# Design review: a minibinder for a Thermonema CheY-like protein

The target is a CheY-like chemotaxis protein from Thermonema.

Target sequence: MSLKNVLIIDDSKLDAILAKKILEKHQFADNVLLFERAMDALDYLKAFDLGRLNDFPQVIFLDVLMPEMNAQSFLENFLKLPASLRKDVTFVIMSSAIQTEIDENAFANYPHKIFFISKPISEDVLQKVHILYRA

Starting binder sequence: MSAAEREELLEMALEQFIRQIRAVSSSPEVERAIEEIARVYARGNIEGLKRLVRENIREAPPRERRVYEIFLFRLELLE

Structure prediction before any mutation:
Amino acid sequence: MSLKNVLIIDDSKLDAILAKKILEKHQFADNVLLFERAMDALDYLKAFDLGRLNDFPQVIFLDVLMPEMNAQSFLENFLKLPASLRKDVTFVIMSSAIQTEIDENAFANYPHKIFFISKPISEDVLQKVHILYRA
Amino acid sequence: MSAAEREELLEMALEQFIRQIRAVSSSPEVERAIEEIARVYARGNIEGLKRLVRENIREAPPRERRVYEIFLFRLELLE
Repeated sequence: MSLKNVLIIDDSKLDAILAKKILEKHQFADNVLLFERAMDALDYLKAFDLGRLNDFPQVIFLDVLMPEMNAQSFLENFLKLPASLRKDVTFVIMSSAIQTEIDENAFANYPHKIFFISKPISEDVLQKVHILYRA
Repeated sequence: MSAAEREELLEMALEQFIRQIRAVSSSPEVERAIEEIARVYARGNIEGLKRLVRENIREAPPRERRVYEIFLFRLELLE
């Protein structure tokens, strides 16, 4: 039932911690790593090789608007990683609860499953993502 | 999580609430609600704060109500 490794990337300390608490409440993953800076998350992912493939994150929760590197820029850099490492990763792109419109078409041509939600993370999206990782 | 870290996160939640509610409403009623919420928060009465937010949820129009609901949810998660 529980996934192994997931990341939360959100420049808001409050929102990152709340997202982790929600994932823990629903026992979504064994390990939840938080990154307040998108570049730190990319550096972490770049350190993987095929000997660590089983530890590569399965789901990345990604805030749409971040200083220095927004979600689209993060994805562009993520795609520079080897396909053998990243091919089964699912993205959940998160917007502000109150006002952010996401242009979903800007993400239409990426070779990954992408969900778009407004914060806070709902049980509904967690169930939909989890189904993708059931055999 | 330490008590100091929780209090820091609660302050951030209040600041974000004020920013968010002002983004969806400029009414005098909202400004009065902000003042009441800030006063109750300053007294450290988190249960009273949650009750006050619930009262505002019952009376608020839909866009404001969503902001209050998110704030209440955050308060409950930070317990």

Every structure and binding outcome here is a computational prediction, with no measurement behind it.

## 1. Gln20Val

Gln20Val, in binder helix 1, is predicted to be neutral. Glutamine and valine both rest against target Ile98, so a more hydrophobic side chain brings no evident advantage here. Elsewhere, binder Ile70 gains contact with target Pro120, while binder Val67 loses its packing against Ile98. The starting design remains the incumbent, the best design so far and the base for the next variant.

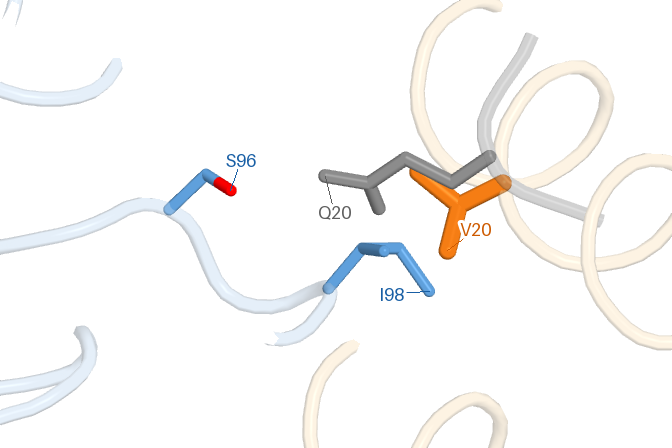
Gln20Val beside target Ser96 and Ile98, with the old side chain in gray, the new one in orange and target residues in blue. Dashes in these pictures mark polar contacts in a single prediction; the text goes by what most predictions agree on, which may be fewer bonds.

## 2. Gln16Arg/Gln20Asn

With Gln16Arg/Gln20Asn, both in helix 1, predicted affinity rises. Binder Gln16 only grazes target Leu14 and Asp15, whereas arginine lies against Leu14, forms a salt bridge with Asp15 and hydrogen-bonds to target Ser12. Its long aliphatic stem and charged tip suit this mixed patch. Asn20 keeps the contact with target Ile98, and binder Ile70 shifts from target Ala97 to Pro120. The arginine contacts offer a plausible explanation, although the pair does not isolate either mutation. Both are carried forward.

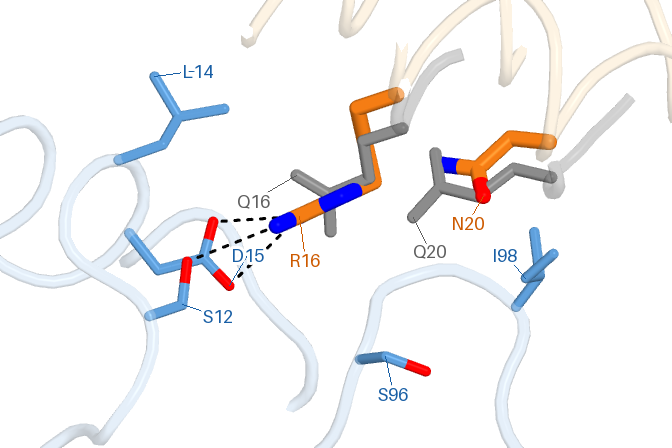
Gln16Arg/Gln20Asn with target Ser12, Leu14, Asp15, Ser96 and Ile98.

## 3. Asn20Asp/Leu77Gln

Asn20Asp/Leu77Gln underperforms the incumbent in silico. In binder helix 4, Leu77 spans Leu18, Lys21 and Ile22 of a target helix, but glutamine retains only Leu18. Asp20 still meets target Ile98. Thinner hydrophobic packing at position 77 is a likely cost, though the added charge at 20 may also matter. Neither mutation is kept.

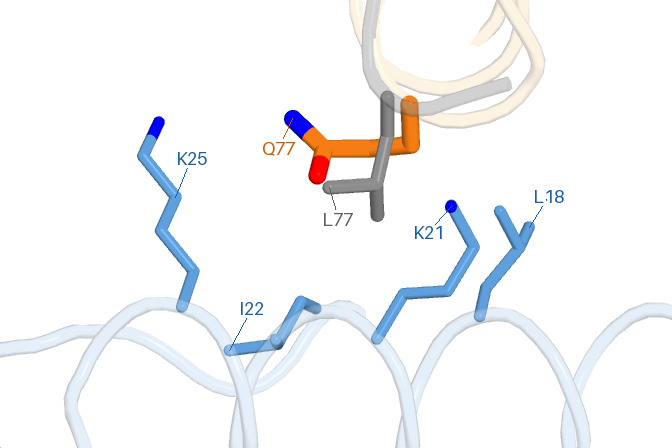
Leu77Gln with target Leu18, Lys21, Ile22 and Lys25.

## 4. Glu8Asp

Glu8Asp leaves predicted affinity about the same. The helix 1 glutamate forms a salt bridge with target Lys13, while the shorter aspartate has no stable target partner. That bridge therefore seems to contribute little, as is common for ion pairs that compete with water. The incumbent keeps Glu8.

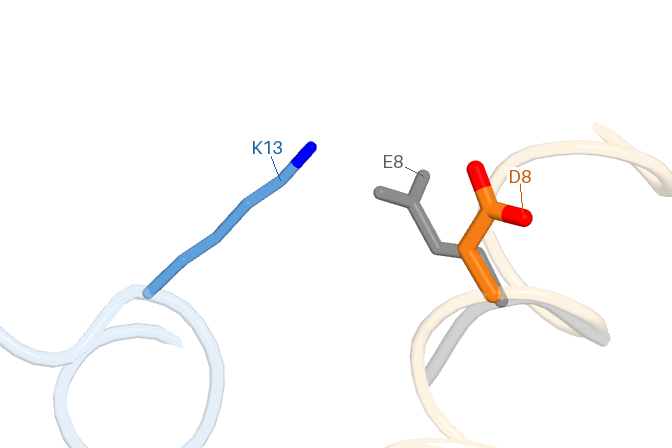
Glu8Asp beside target Lys13.

## 5. Asn20Val/Leu78Lys

Asn20Val/Leu78Lys is predicted to be strongly deleterious. In the incumbent, Asn20 contacts target Ile98, and Leu78, in helix 4, contacts target Leu18 and Lys21. The variant cannot be placed reliably on the target, so its contacts are unknown. Valine at 20 is tolerated in variant 1, which casts suspicion on Lys78: it would bring a positive charge next to the target's leucine and lysine. The pair is dropped.

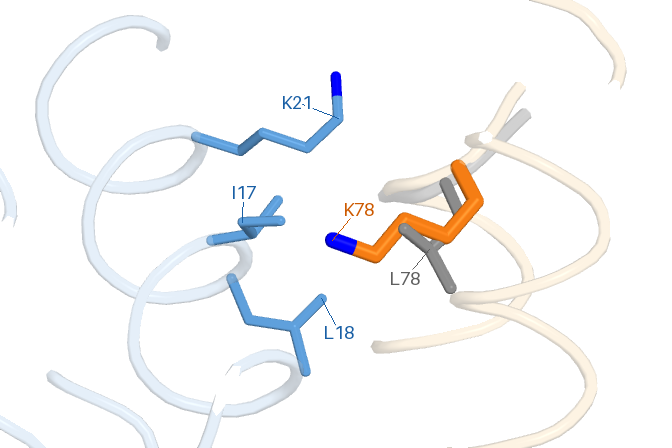
Leu78Lys, overlaid on the incumbent's pose, with target Ile17, Leu18 and Lys21.

## 6. Leu77Gln/Leu78Val

Predicted affinity falls sharply with Leu77Gln/Leu78Val. Together, these helix 4 leucines cover target Leu18, Lys21 and Ile22, and without them no dependable binding geometry emerges. Making one polar and shortening the other probably removes too much hydrophobic surface, and valine is also less favorable in a helix. Both leucines stay.

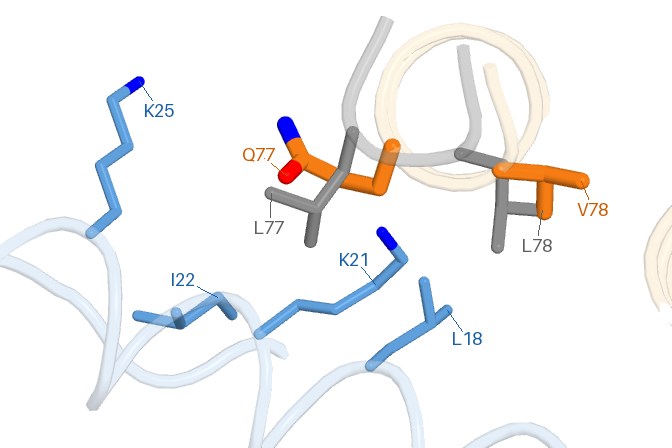
Leu77Gln/Leu78Val with target Leu18, Lys21, Ile22 and Lys25.

## 7. Ile70Pro

Ile70Pro underperforms by a wide margin in silico. Binder Ile70 sits against target Pro120, whereas the new proline makes no lasting target contact. The salt bridge from binder Arg74 to target Asp15, a helical turn away, disappears too. Proline lacks a backbone amide hydrogen, so it may distort helix 4 as well as remove a contact. The incumbent stands.

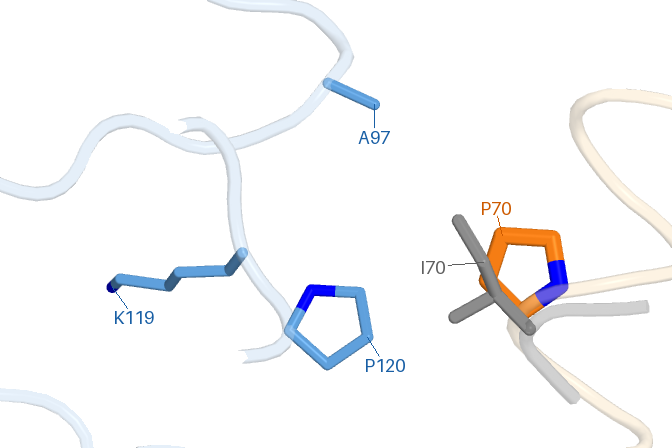
Ile70Pro with target Ala97, Lys119 and Pro120.

## 8. Glu5Met/Leu9Lys

The helix 1 pair Glu5Met/Leu9Lys lowers predicted affinity steeply. In the incumbent, Glu5 merely brushes target Lys13 and Ile17, while Leu9 nestles against target Leu14 and Ile17. The variant's placement is too uncertain to assign contacts. A charge on that nonpolar patch, near the target's own Lys13, is a plausible cause, but an effect of Met5 cannot be excluded. Neither mutation is adopted.

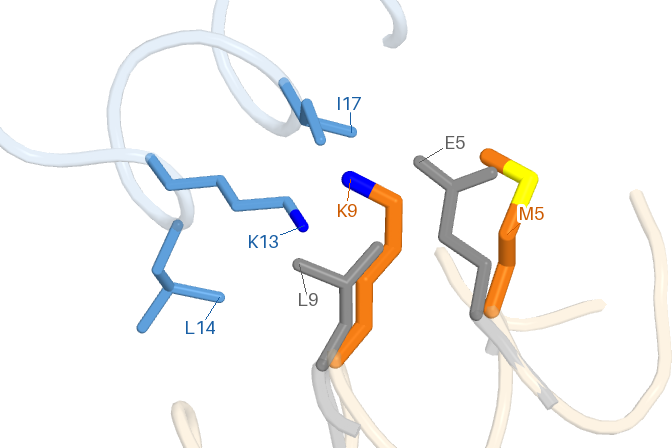
Glu5Met/Leu9Lys, overlaid on the incumbent's pose, with target Lys13, Leu14 and Ile17.

## 9. Met1Gly/Arg16Phe

Met1Gly/Arg16Phe is predicted to be highly deleterious. Phenylalanine preserves the contact with target Leu14 but cannot reproduce arginine's hydrogen bond to target Ser12 or its salt bridge to Asp15. At the binder's N-terminus, glycine gives up methionine's contact with target Lys21, and binder Ile70 also moves from target Pro120 to Ala97. The result fits an important polar role for Arg16 without separating it from the other losses. Met1 and Arg16 are retained.

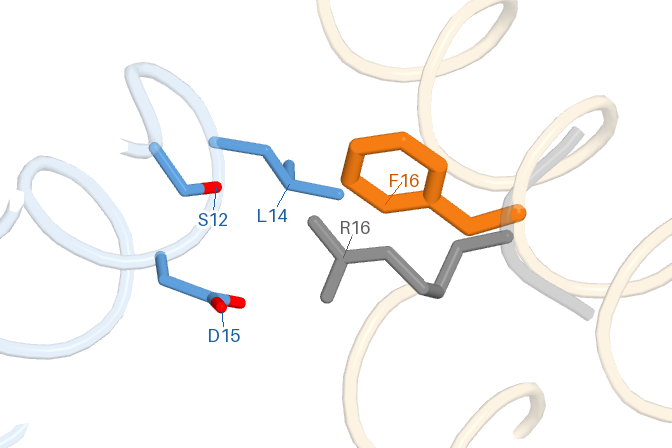
Arg16Phe with target Ser12, Leu14 and Asp15.

## 10. Asn20Phe/Leu77Tyr

With Asn20Phe/Leu77Tyr, predicted affinity falls far below the incumbent's. Phe20 still meets target Ile98. Tyr77 keeps target Lys21 and Ile22 but trades Leu18 for Lys25, farther along the target helix, and binder Ile70 again exchanges target Pro120 for Ala97. One or both rings may be too bulky for the binder to seat as before, despite remaining in contact. The variant is set aside.

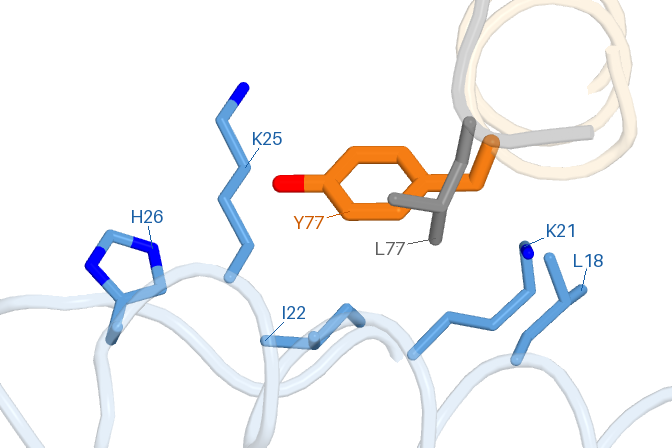
Leu77Tyr with target Leu18, Lys21, Ile22, Lys25 and His26.

## 11. Ala13Arg/Val67Thr

Ala13Arg/Val67Thr underperforms severely in silico. Binder Ala13, in helix 1, lies against target Leu14, while Val67, in helix 4, has only a glancing contact with target Ile98. No trustworthy complex is obtained for the variant. A long, charged arginine may fit poorly where a methyl group faces a nonpolar surface, although the threonine could share responsibility. The incumbent is unchanged.

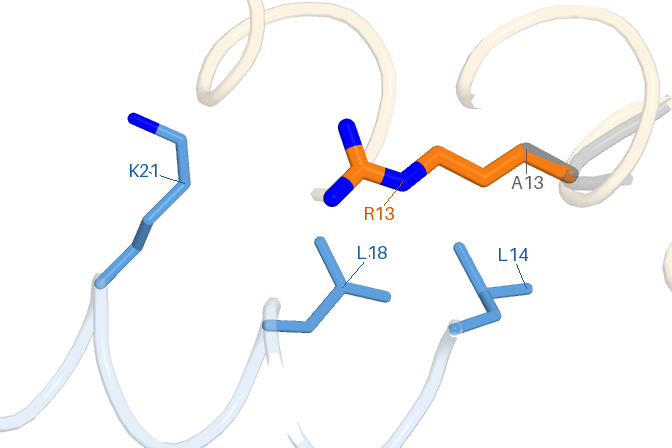
Ala13Arg, overlaid on the incumbent's pose, with target Leu14, Leu18 and Lys21.

## 12. Arg74Tyr

Arg74Tyr, in helix 4, is predicted to be beneficial. Arginine forms a salt bridge with target Asp15 and leans on target Leu18, and tyrosine keeps only the latter contact. The contacts alone do not explain the gain. An aromatic ring may cover the leucine at a lower cost in shed water, particularly as binder Arg16 already gives Asp15 a charged partner. Tyr74 joins the incumbent.

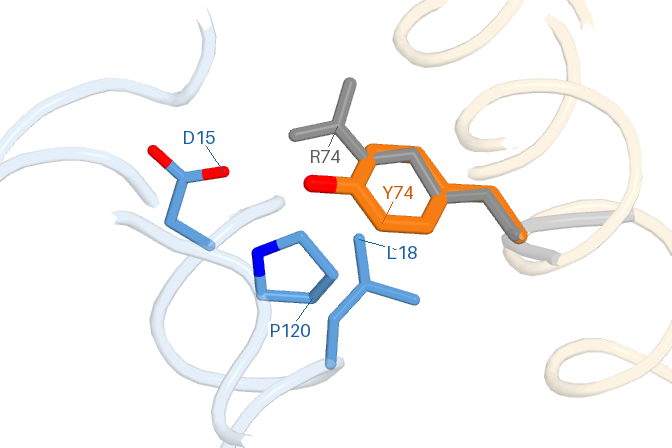
Arg74Tyr with target Asp15, Leu18 and Pro120.

## 13. Glu5Leu

Glu5Leu performs on a par with the incumbent in silico. Near the start of helix 1, leucine turns a marginal contact with target Ile17 into a steady one. Binder Tyr74 also reaches target Pro120, but binder Arg16 loses its packing against target Leu14. These changes may offset each other, or may each be too small to matter. Glu5 stays.

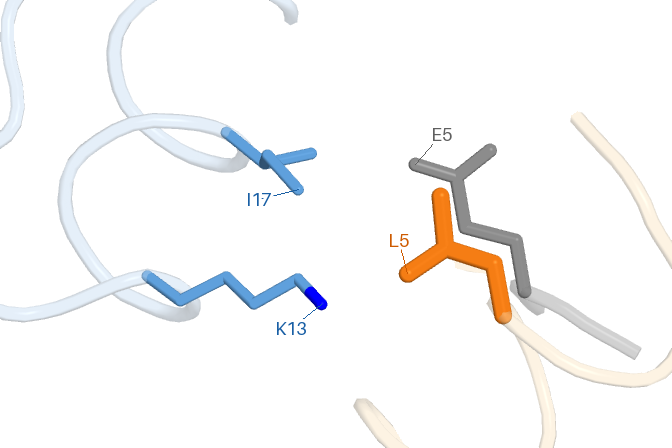
Glu5Leu with target Lys13 and Ile17.

## 14. Ala13Leu/Phe73Gln

Ala13Leu/Phe73Gln is predicted to be neutral. Leucine contacts target Leu14 as alanine does. In helix 4, Phe73 touches both Ile22 and Pro120 of the target, and glutamine retains only Pro120, which binder Tyr74 now also meets. Both positions appear to have some latitude, although a gain at one could mask a loss at the other. The pair is not carried forward.

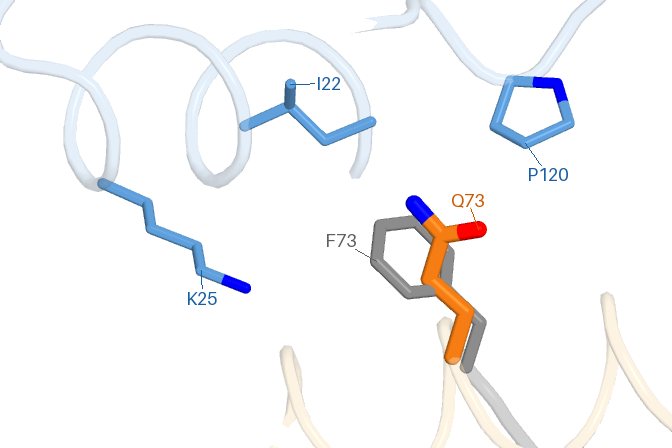
Phe73Gln with target Ile22, Lys25 and Pro120.

## 15. Met12Gln/Asn20Asp

Predicted affinity holds roughly steady with Met12Gln/Asn20Asp. Both helix 1 positions keep their target partners, Leu14 for residue 12 and Ile98 for residue 20, while the bridge from binder Glu8 to target Lys13 is lost. Glutamine's methylene groups may stand in for those of methionine. Tolerance of Asp20 here also suggests that Leu77Gln is the costly mutation in variant 3, though the backgrounds differ. The incumbent remains in place.

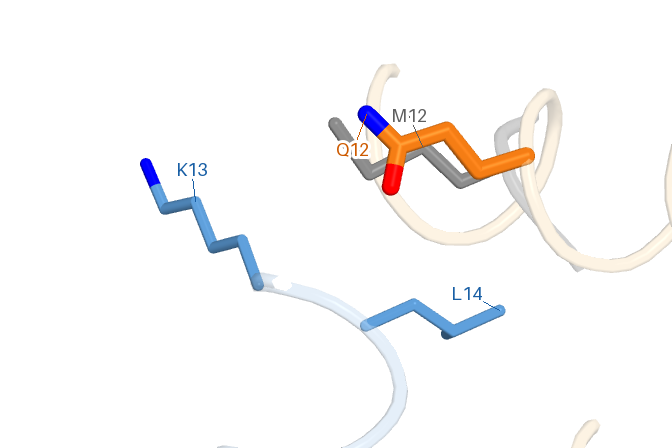
Met12Gln with target Lys13 and Leu14.

## 16. Ala13Val/Ile46Leu

Ala13Val/Ile46Leu outperforms the incumbent in silico. Where alanine touches target Leu14, valine engages target Leu18. Position 46, in helix 3, has no persistent target contact before or after. Binder Tyr74 gains target Pro120, while binder Glu8, Leu9 and Leu77 lose target Lys13, Leu14 and Leu18, respectively. Valine may fill the interface more snugly, and Leu46 may adjust the binder's own fold, but their contributions cannot be separated. Both are carried forward.

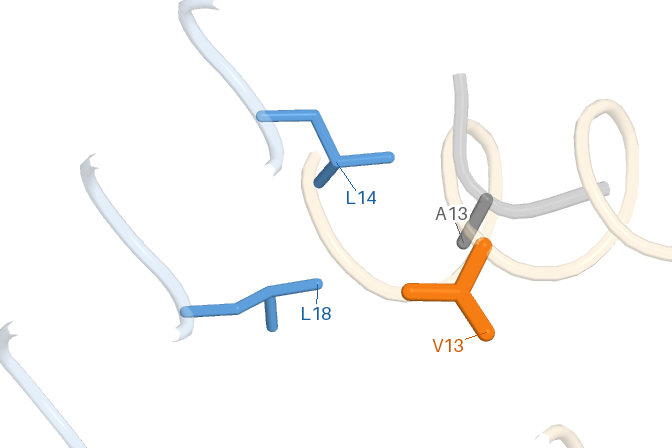
Ala13Val with target Leu14 and Leu18.

## 17. Val13Phe

Val13Phe causes a large fall in predicted affinity. Phenylalanine reaches target Leu14 as well as valine's partner, Leu18, yet binder Met1, Leu9 and Leu78 lose their contacts with target Lys21, Ile17 and Leu18, respectively. The ring probably acts as a wedge, adding local contact while lifting other side chains off the target. Val13 is retained.

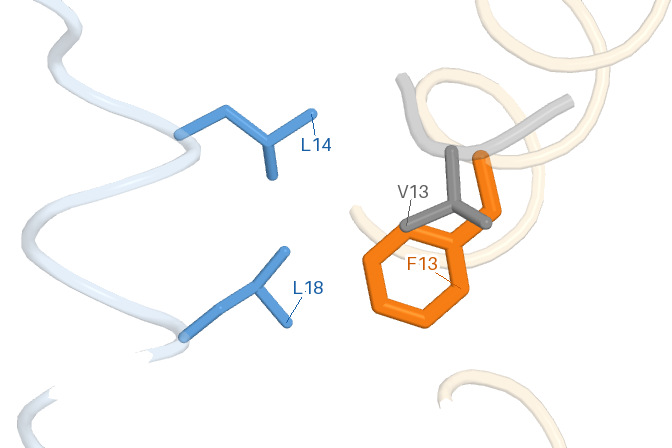
Val13Phe with target Leu14 and Leu18.

## The resulting design and what the predictions favor

The best design overall is variant 16, which carries Ala13Val/Gln16Arg/Gln20Asn/Ile46Leu/Arg74Tyr relative to the start. It far outperforms the starting binder in silico, and its interface is modelled with confidence.

Final binder sequence: MSAAEREELLEMVLERFIRNIRAVSSSPEVERAIEEIARVYARGNLEGLKRLVRENIREAPPRERRVYEIFLFYLELLE

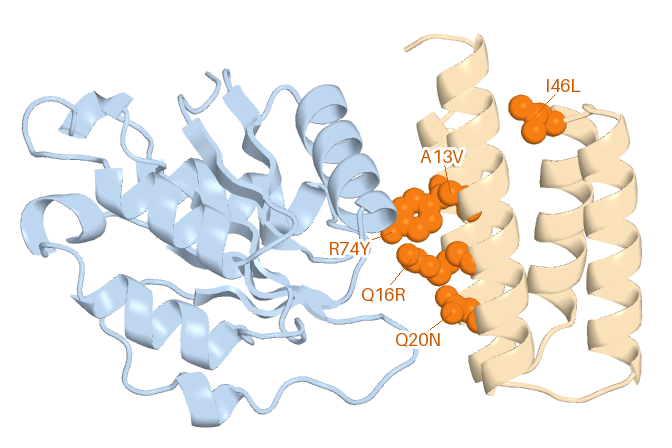
The final complex, with the target in pale blue, the binder in pale orange and side chains that differ from the start as orange spheres.

The predictions favor a largely hydrophobic face, formed by binder helices 1 and 4, that covers target Leu14, Ile17, Leu18, Lys21 and Ile22 and extends to Pro120 in a target loop. On helix 1, they favor leucine at 9 and a modest aliphatic residue at 13. Valine occupies that position in the best design, alanine and leucine are accommodated, and phenylalanine appears too large. Arginine at 16 supplies the polar anchor to target Ser12 and Asp15, although its support comes from paired mutations.

On helix 4, the predictions favor isoleucine over proline at 70, facing target Pro120, and tyrosine over arginine at 74, facing target Leu18 and Pro120. Single mutations support both choices. Leucines are preferred at 77 and 78, since every variant that alters either has lower predicted affinity. Binder positions 5, 8, 12, 20 and 73 look more permissive for the residues sampled, apart from an unresolved doubt about phenylalanine at 20, and the salt bridge to target Lys13 appears dispensable.

The computed results argue against proline within helix 4 and a bulky ring at 13. With less certainty, because the mutations come in pairs, they also discourage positive charges at 9, 13 and 78, loss of Arg16, and glutamine or tyrosine at 77. An added contact is no guarantee of higher predicted affinity, so a new side chain is best judged together with its effect on the rest of the interface.